A phenylalanine on one of the target's helices stands out at this site, with side chains from several parts of the starting binder gathered around its ring. The target is a VapC family toxin of a type II toxin-antitoxin system, from an unclassified Lacihabitans, and the sequence may cover just one domain. The binder is a helical minibinder of 76 residues.

Target sequence: MATKIFLDTNIVLDLLDNQRQCHSEAVLLFDLIDNGEVLAYISESVVTTTDYILQKLLSKSFRVEFFKEISKKIQILSCNNLILDRAIILELEDLEDAILYQMAIENKIDYFISNDKKLLASGLKVLTIVQAADYLEIIKKPK

Starting binder: MEEDLEERVEVVARYFGFFIYLLIRRLARSGGDEEEAIEEFVEEIAKNLDEDDREVFRRLIERYRPLIKRYRRRRQ

Backbone model:
Amino acid sequence: MATKIFLDTNIVLDLLDNQRQCHSEAVLLFDLIDNGEVLAYISESVVTTTDYILQKLLSKSFRVEFFKEISKKIQILSCNNLILDRAIILELEDLEDAILYQMAIENKIDYFISNDKKLLASGLKVLTIVQAADYLEIIKKPK
Amino acid sequence: MEEDLEERVEVVARYFGFFIYLLIRRLARSGGDEEEAIEEFVEEIAKNLDEDDREVFRRLIERYRPLIKRYRRRRQ
Repeated sequence: MATKIFLDTNIVLDLLDNQRQCHSEAVLLFDLIDNGEVLAYISESVVTTTDYILQKLLSKSFRVEFFKEISKKIQILSCNNLILDRAIILELEDLEDAILYQMAIENKIDYFISNDKKLLASGLKVLTIVQAADYLEIIKKPK
Repeated sequence: MEEDLEERVEVVARYFGFFIYLLIRRLARSGGDEEEAIEEFVEEIAKNLDEDDREVFRRLIERYRPLIKRYRRRRQ
């Protein structure tokens, strides 16, 4: 069974924006997704947040084309009352991060991919949090 | 007017790498004529774009057309 990874908003932004420092890693990660080597998931809120951020920069027609291609390869997950109730118990400073993390747990995700230093240092252990670069290094090691 | 379009091309270029990646993947799958595959990709995306965005898109495709083959080699 293929590995399941969850991508936070910044990973999606890294994929889109060739001027972001982590763009190259995001493209390599998407190549794994596109080849079927990993199964990738994002929250529906990642879509809406990404669109909100990009609307000052790109027309709607370009943003729609991007999301069509994302939708072909990445599964979109929804929040629900159980996820919210359990996310609140995590008591993270950022509630959105808690919701995304809990959503990934409930969908049996293997790795939560994030470059957020606060989240990486959070001590959360139920679901492994790794940087995109670190995940890529692990899977690229010579056999 | 042309300067405004050029500025718009540069803004969109910042986000165009993902579309170039998709085109390279399309070419790897096609197995057929390269130019025909490029034109099919361009038409697939451009038909959904507004008129000004369509022109921006085509300019960026032409900018990267000579380099698409280099990206395929660099994946080694």

All structures and binding effects here are model predictions, not experimental findings.

That phenylalanine is the target's F62, beside a greasy patch formed by L54, L57, L58 and F66. The binder's first helix runs along this patch and on to the target's F30 and acidic D31 and D34. Its second and third helices, and the loop joining them, meet the target around S61, F62 and E65. Each candidate is made from the running best, initially the starting binder.

## Binder positions 44, 50 and 57

Would E44D, D50E and F57L be a step backward for this binder? Yes, predicted binding worsens, and the changes are dropped.

The two acids sit at the fringe and make little contact either way. In the third helix, leucine still meets the target's F62, though with a smaller side chain than the ring it replaces. The binder's N48 also lets go of the target's E65, and its Y21 loses a hydrogen bond to D34, so the cost may be partly indirect.

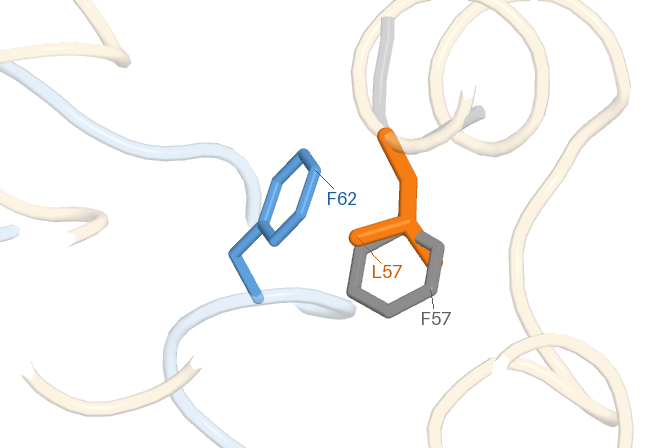
F57L beside the target's F62, with the old side chain in gray, the new one in orange and target residues in blue. In every panel, a dashed line is a polar contact in that particular model; only those that persist from model to model count as bonds in the text.

## Binder positions 11 and 53

Does the variant with V11L and D53A gain or lose affinity for the target? It is predicted to lose affinity, so neither change stays.

Leucine at 11 rests against the target's L57, as valine does. The binder's D53, in the third helix, hydrogen bonds to the target's S59 and S61 and leans on F62. Alanine has no side-chain oxygens to accept those bonds and only grazes the serines, a plausible source of the loss.

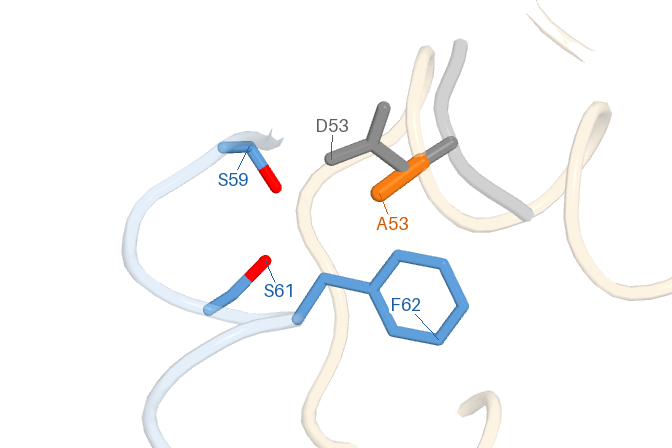
D53A with the target's S59, S61 and F62.

## Binder positions 13, 19 and 25

Should a candidate carrying A13P, F19E and R25M bind worse than the running best? Yes, far worse by prediction, and it is set aside.

No reliable bound structure emerges, so only the old contacts offer clues. The binder's A13 backbone bonds to the target's N18, its F19 lies against F62, E65 and F66, and its R25 pairs with D34. Glutamate at 19 would put a negative charge among rings and beside another acid, methionine cannot form a salt bridge, and proline may distort the helix.

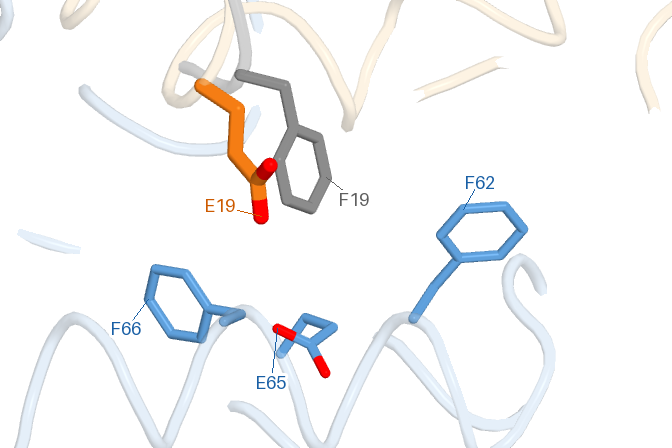
F19E with the target's F62, E65 and F66.

## Binder positions 15, 49 and 53

Do Y15M, L49I and D53A leave the target bound more firmly? No, the prediction is much less firmly, and the starting binder remains the running best.

Again the binder cannot be placed with confidence. Its Y15 normally spreads across the target's L16, D17, L54, L57 and L58, a surface that flexible methionine may cover poorly. The candidate also reshapes the loop residue touching the target's S61 and F62 and removes the aspartate that holds the serines.

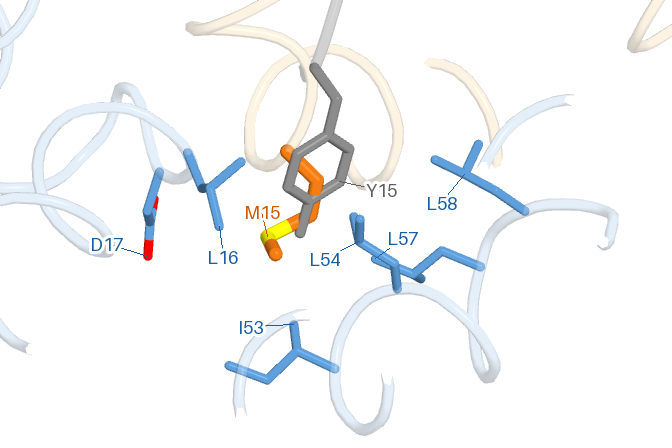
Y15M with the target's L16, D17, I53, L54, L57 and L58.

## Binder positions 14, 18 and 25

Would R14P, F18L and R25K make the binder better or worse? Better, in the prediction, and all three are carried forward.

All lie in the first helix. Proline gives up arginine's salt bridge to the target's D17 but keeps the backbone hydrogen bond to N18 and the contact with Q19. Leucine at 18 touches the target's F30, where phenylalanine also reaches L15, F66 and E69. Lysine at 25 keeps the salt bridge to the target's D34 and adds D31 and a hydrogen bond to N35. That wider polar network may help, though no change is tested alone.

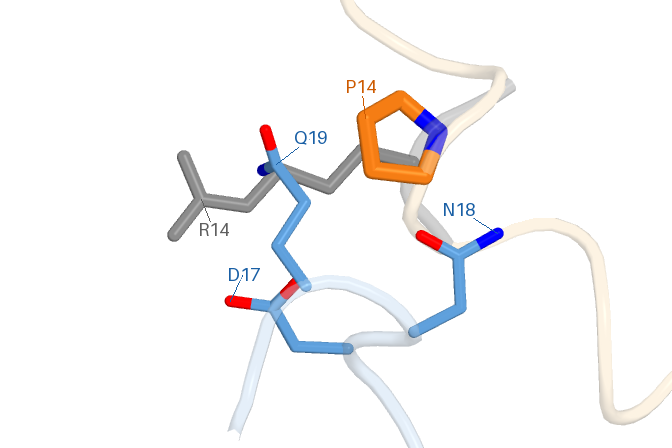
R14P with the target's D17, N18 and Q19.

## Binder positions 11 and 19

Assume V11I and F19L are introduced. Is binding predicted to drop? Yes, it is, and the running best stands.

Isoleucine at 11 makes fuller contact with the target's L57. Leucine at 19 keeps the target's F66 but loses E65, and the binder's Y21 no longer bonds to D34. Position 19 may need the breadth of an aromatic ring.

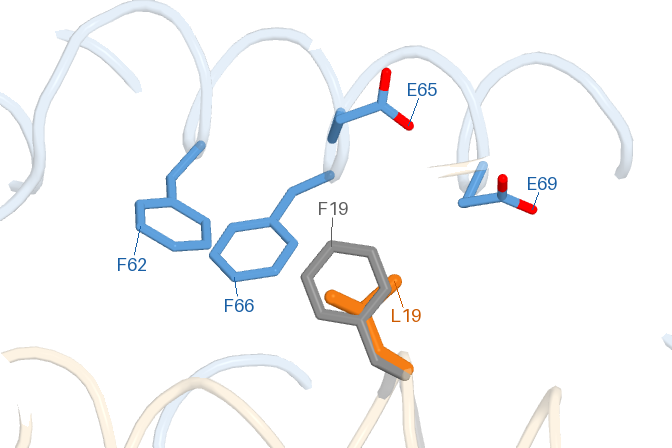
F19L with the target's F62, E65, F66 and E69.

## Binder positions 12 and 53

Would V12I with D53N be a step backward? Yes, a large one for predicted binding, and both are discarded.

Isoleucine still touches the target's L58 and F62, and asparagine still bonds to S59 and S61, so the direct contacts do not explain the drop. Elsewhere, the binder's Y15 slips off the target's L54 and F66. Extra bulk at 12 or the missing charge at 53 could be responsible.

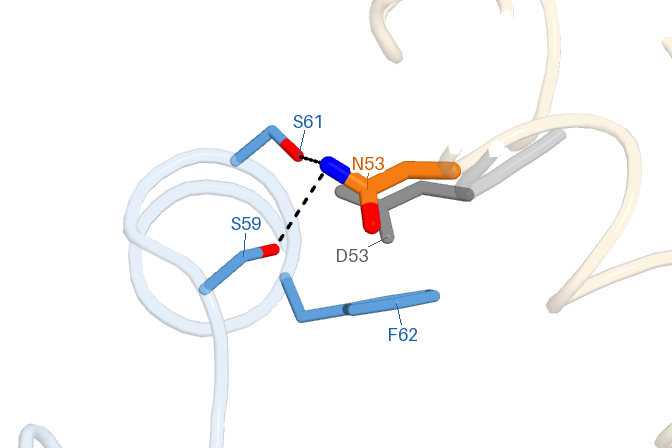
D53N with the target's S59, S61 and F62.

## Binder positions 18, 22 and 56

Is affinity gained or lost with L18I, L22F and V56L? Much predicted affinity is lost, and the candidate goes no further.

Isoleucine at 18 leaves the target's F30 for L15 and F66. The larger residues at 22 and 56 keep their target partners, E69 and F62 respectively. Meanwhile the binder's V12 loses the target's F62, and its Y15 loses L54 and L58, suggesting that the new shapes unseat the first helix.

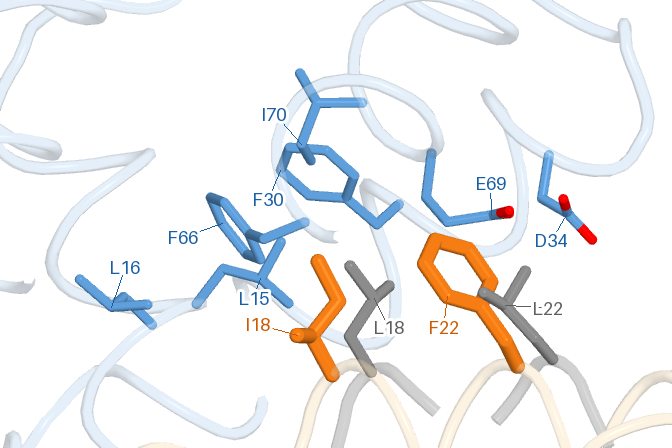
L18I and L22F with target residues including L15, F30, F66 and E69.

## Binder positions 15 and 48

Should Y15F together with N48G bind worse than the running best? No, it should bind better according to the model, and it becomes the running best.

Phenylalanine keeps tyrosine's contacts with the target's D17, L54, L57, L58 and F66, and shedding the hydroxyl may suit this mostly oily patch. Glycine, late in the second helix, forfeits a hydrogen bond to the target's E65. Its neighbours engage instead: the binder's E44 pairs with the target's K72, L49 reaches E65, and the D50 backbone bonds to S61. Glycine may let this stretch settle closer, but the credit cannot be divided.

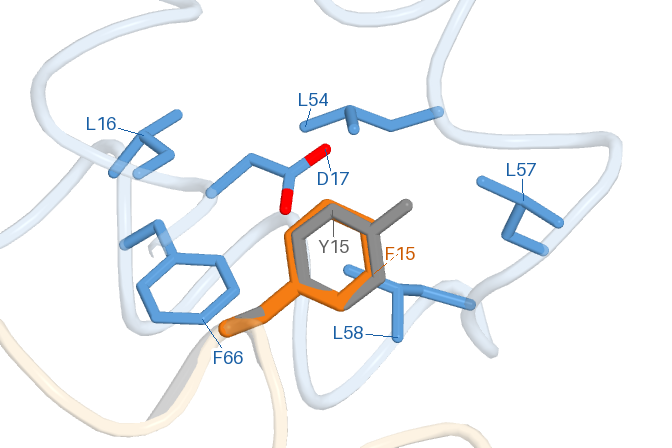
Y15F with the target's L16, D17, L54, L57, L58 and F66.

## Binder positions 18 and 25

With L18F and K25R, is the target held more firmly? No, less firmly in the model, so leucine and lysine stay.

Both changes restore starting residues. Phenylalanine adds the target's L15, L16, F66 and E69 to its contact with F30, and arginine keeps lysine's links to D31, D34 and N35. The broader contacts do not account for a loss, but the result suggests that at least one of the smaller residues fits better.

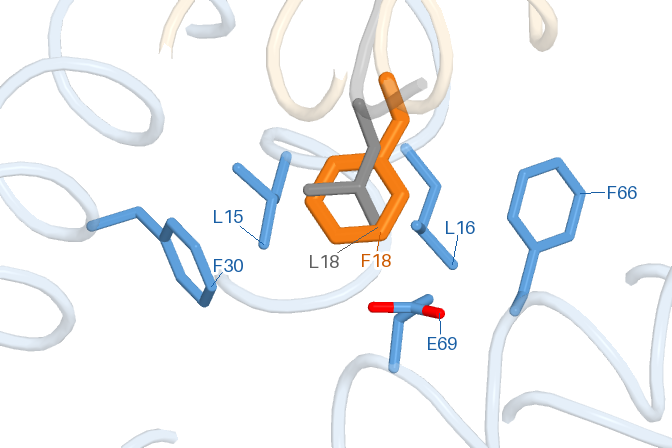
L18F with the target's L15, L16, F30, F66 and E69.

## Binder positions 45 and 50

Would the variant with I45N and D50S bind better or worse? It is computed to bind worse and is not kept.

The binder's I45, in the second helix, lies against the target's E65, which polar asparagine only brushes. Serine in the loop loses the backbone bond to the target's S61. Salt bridges from the binder's R29 to the target's D34 and from E44 to K72 also disappear, hinting at a wider loosening.

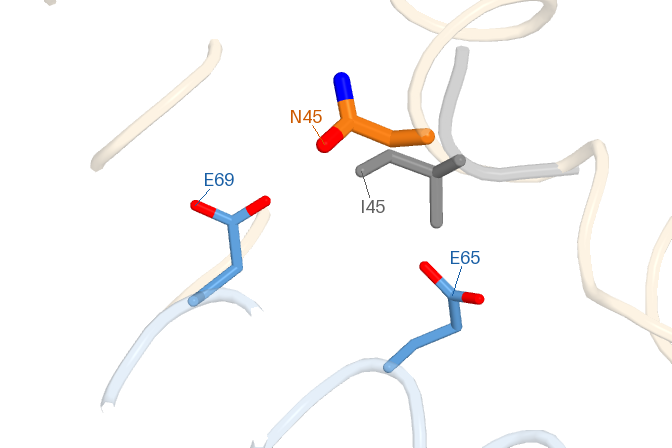
I45N with the target's E65 and E69.

## Binder positions 15, 19 and 25

Suppose F15N, F19D and K25E are made. Is binding predicted to drop? Yes, steeply, and the running best is unchanged.

The model finds no dependable placement. The rings covering the target's leucines, F62 and F66 give way to small polar groups, while glutamate at 25 would face the like charges of the target's D31 and D34. Any of these mismatches could contribute.

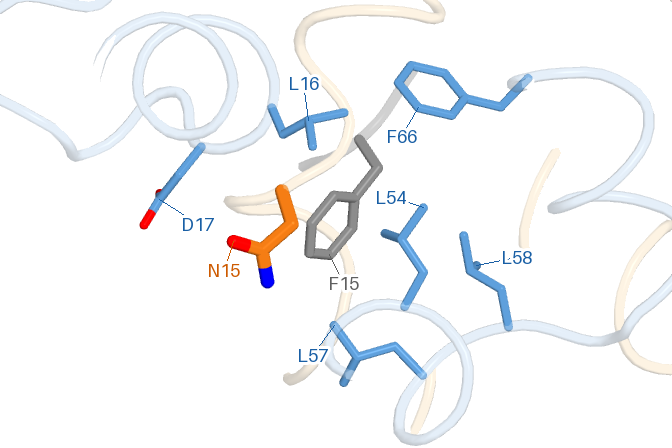
F15N with the target's L16, D17, L54, L57, L58 and F66.

## Binder positions 29, 48 and 56

Would R29N, G48Y and V56F set the binder back? Yes, modelled binding worsens greatly, and none is retained.

The binder adopts a different pose. Position 29 loses its salt bridge to the target's D34, tyrosine at 48 finds no stable partner, and position 56 leaves the target's F62 to graze N18. The new rings may be too bulky for the original arrangement.

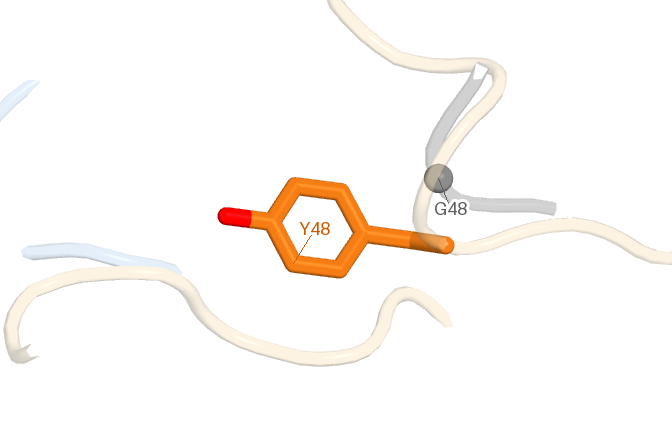
G48Y with the old binder laid onto the new pose, and no target residue near enough to draw.

## Binder positions 19 and 29

Does pairing F19Y with R29K gain or lose affinity? Neither; predicted affinity is about the same, and the running best is kept.

Tyrosine stays against the target's E65 and F66 and bonds to the F66 backbone, but loses F62. Lysine at 29 fails to keep arginine's salt bridge to the target's D34. The effects may each be small, or they may cancel.

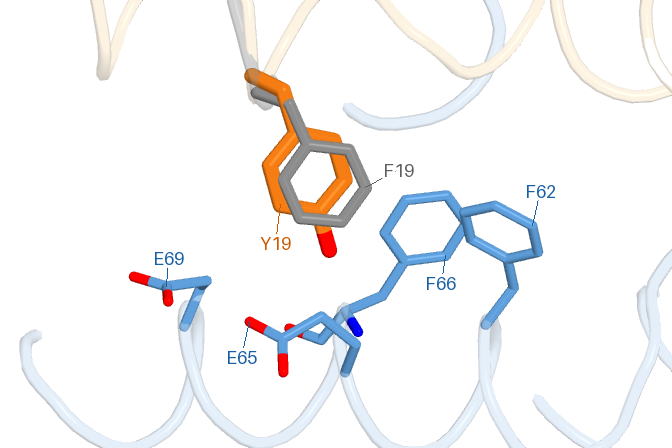
F19Y with the target's F62, E65, F66 and E69.

## Binder positions 15 and 49

Should a candidate with F15I and L49F bind worse than the running best? Yes, it is expected to bind far worse, and it is dropped.

Isoleucine at 15 picks up the target's L16 but loses L54 and F66, while phenylalanine at 49 keeps leucine's partners. The binder's V12 also loses the target's F62, and its F19 loses F66. A branched side chain seems a poor substitute for the ring at 15, though crowding at 49 may contribute.

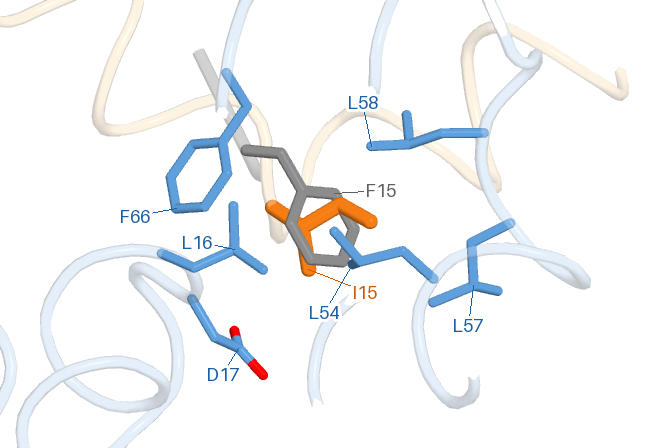
F15I with the target's L16, D17, L54, L57, L58 and F66.

## Binder positions 8, 17 and 39

Do R8A, G17D and E39D leave the target bound more firmly? Yes, more firmly by prediction, and all three are adopted.

Positions 8 and 39 have no lasting target contact before or after. At 17, in the first helix, glycine offers no side chain, whereas aspartate nestles against the target's N18 and H23 and hydrogen bonds to both. This new polar grip is the likeliest explanation, although the other changes could act indirectly.

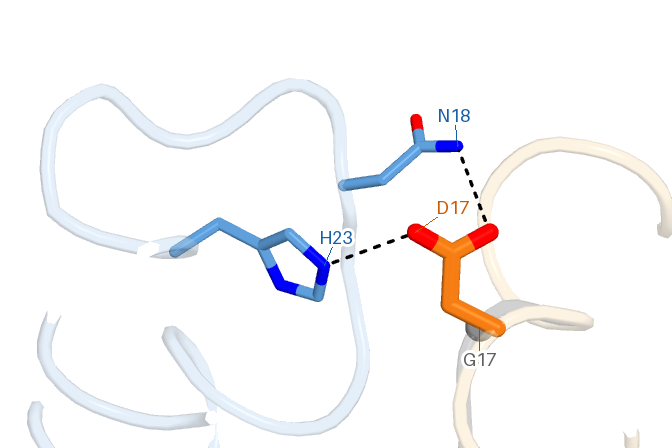
G17D with the target's N18 and H23.

## What the target asks of a binder

That last candidate is the overall best, predicted to bind far better than the start. It carries R8A, R14P, Y15F, G17D, F18L, R25K, E39D and N48G.

Final binder: MEEDLEEAVEVVAPFFDLFIYLLIKRLARSGGDEEEAIDEFVEEIAKGLDEDDREVFRRLIERYRPLIKRYRRRRQ

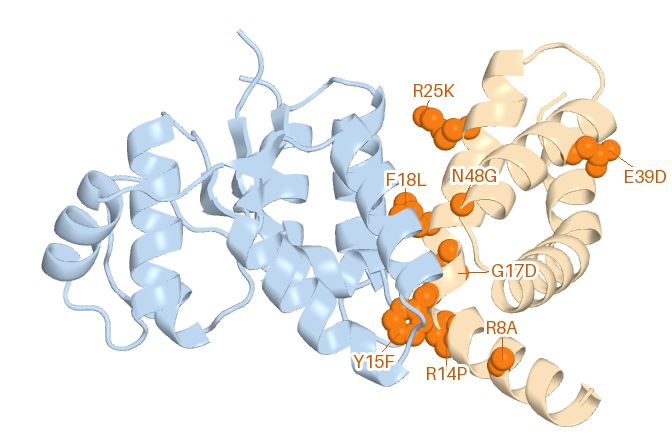
The final complex, with the target in pale blue, the binder in pale orange and side chains that differ from the start as orange spheres.

Because the changes come in groups, the lessons for single positions are inferences. The predictions favor aromatic rings at the centre: binder F15 over the target's L54, L57, L58 and F66, and phenylalanine or perhaps tyrosine at 19 beside F66. The binder's V12, L49, V56 and F57 enclose the target's F62, while L18 meets F30 and I45 meets E65.

Around this core, they favor matched polar groups. The binder's D53 holds the target's S59 and S61, its D17 holds N18 and H23, and its Y21 and K25 face D31 and D34, with R29 a possibly dispensable extra. Proline at 14 preserves the backbone bond to the target's N18, and glycine at 48 appears to give the loop room.

The predictions argue against replacing the rings at 15 and 19 with non-aromatic residues, putting an acid opposite the target's D31 and D34, giving up the aspartate at 53, or adding bulk at 12, 48, 49 and 56 around the target's F62.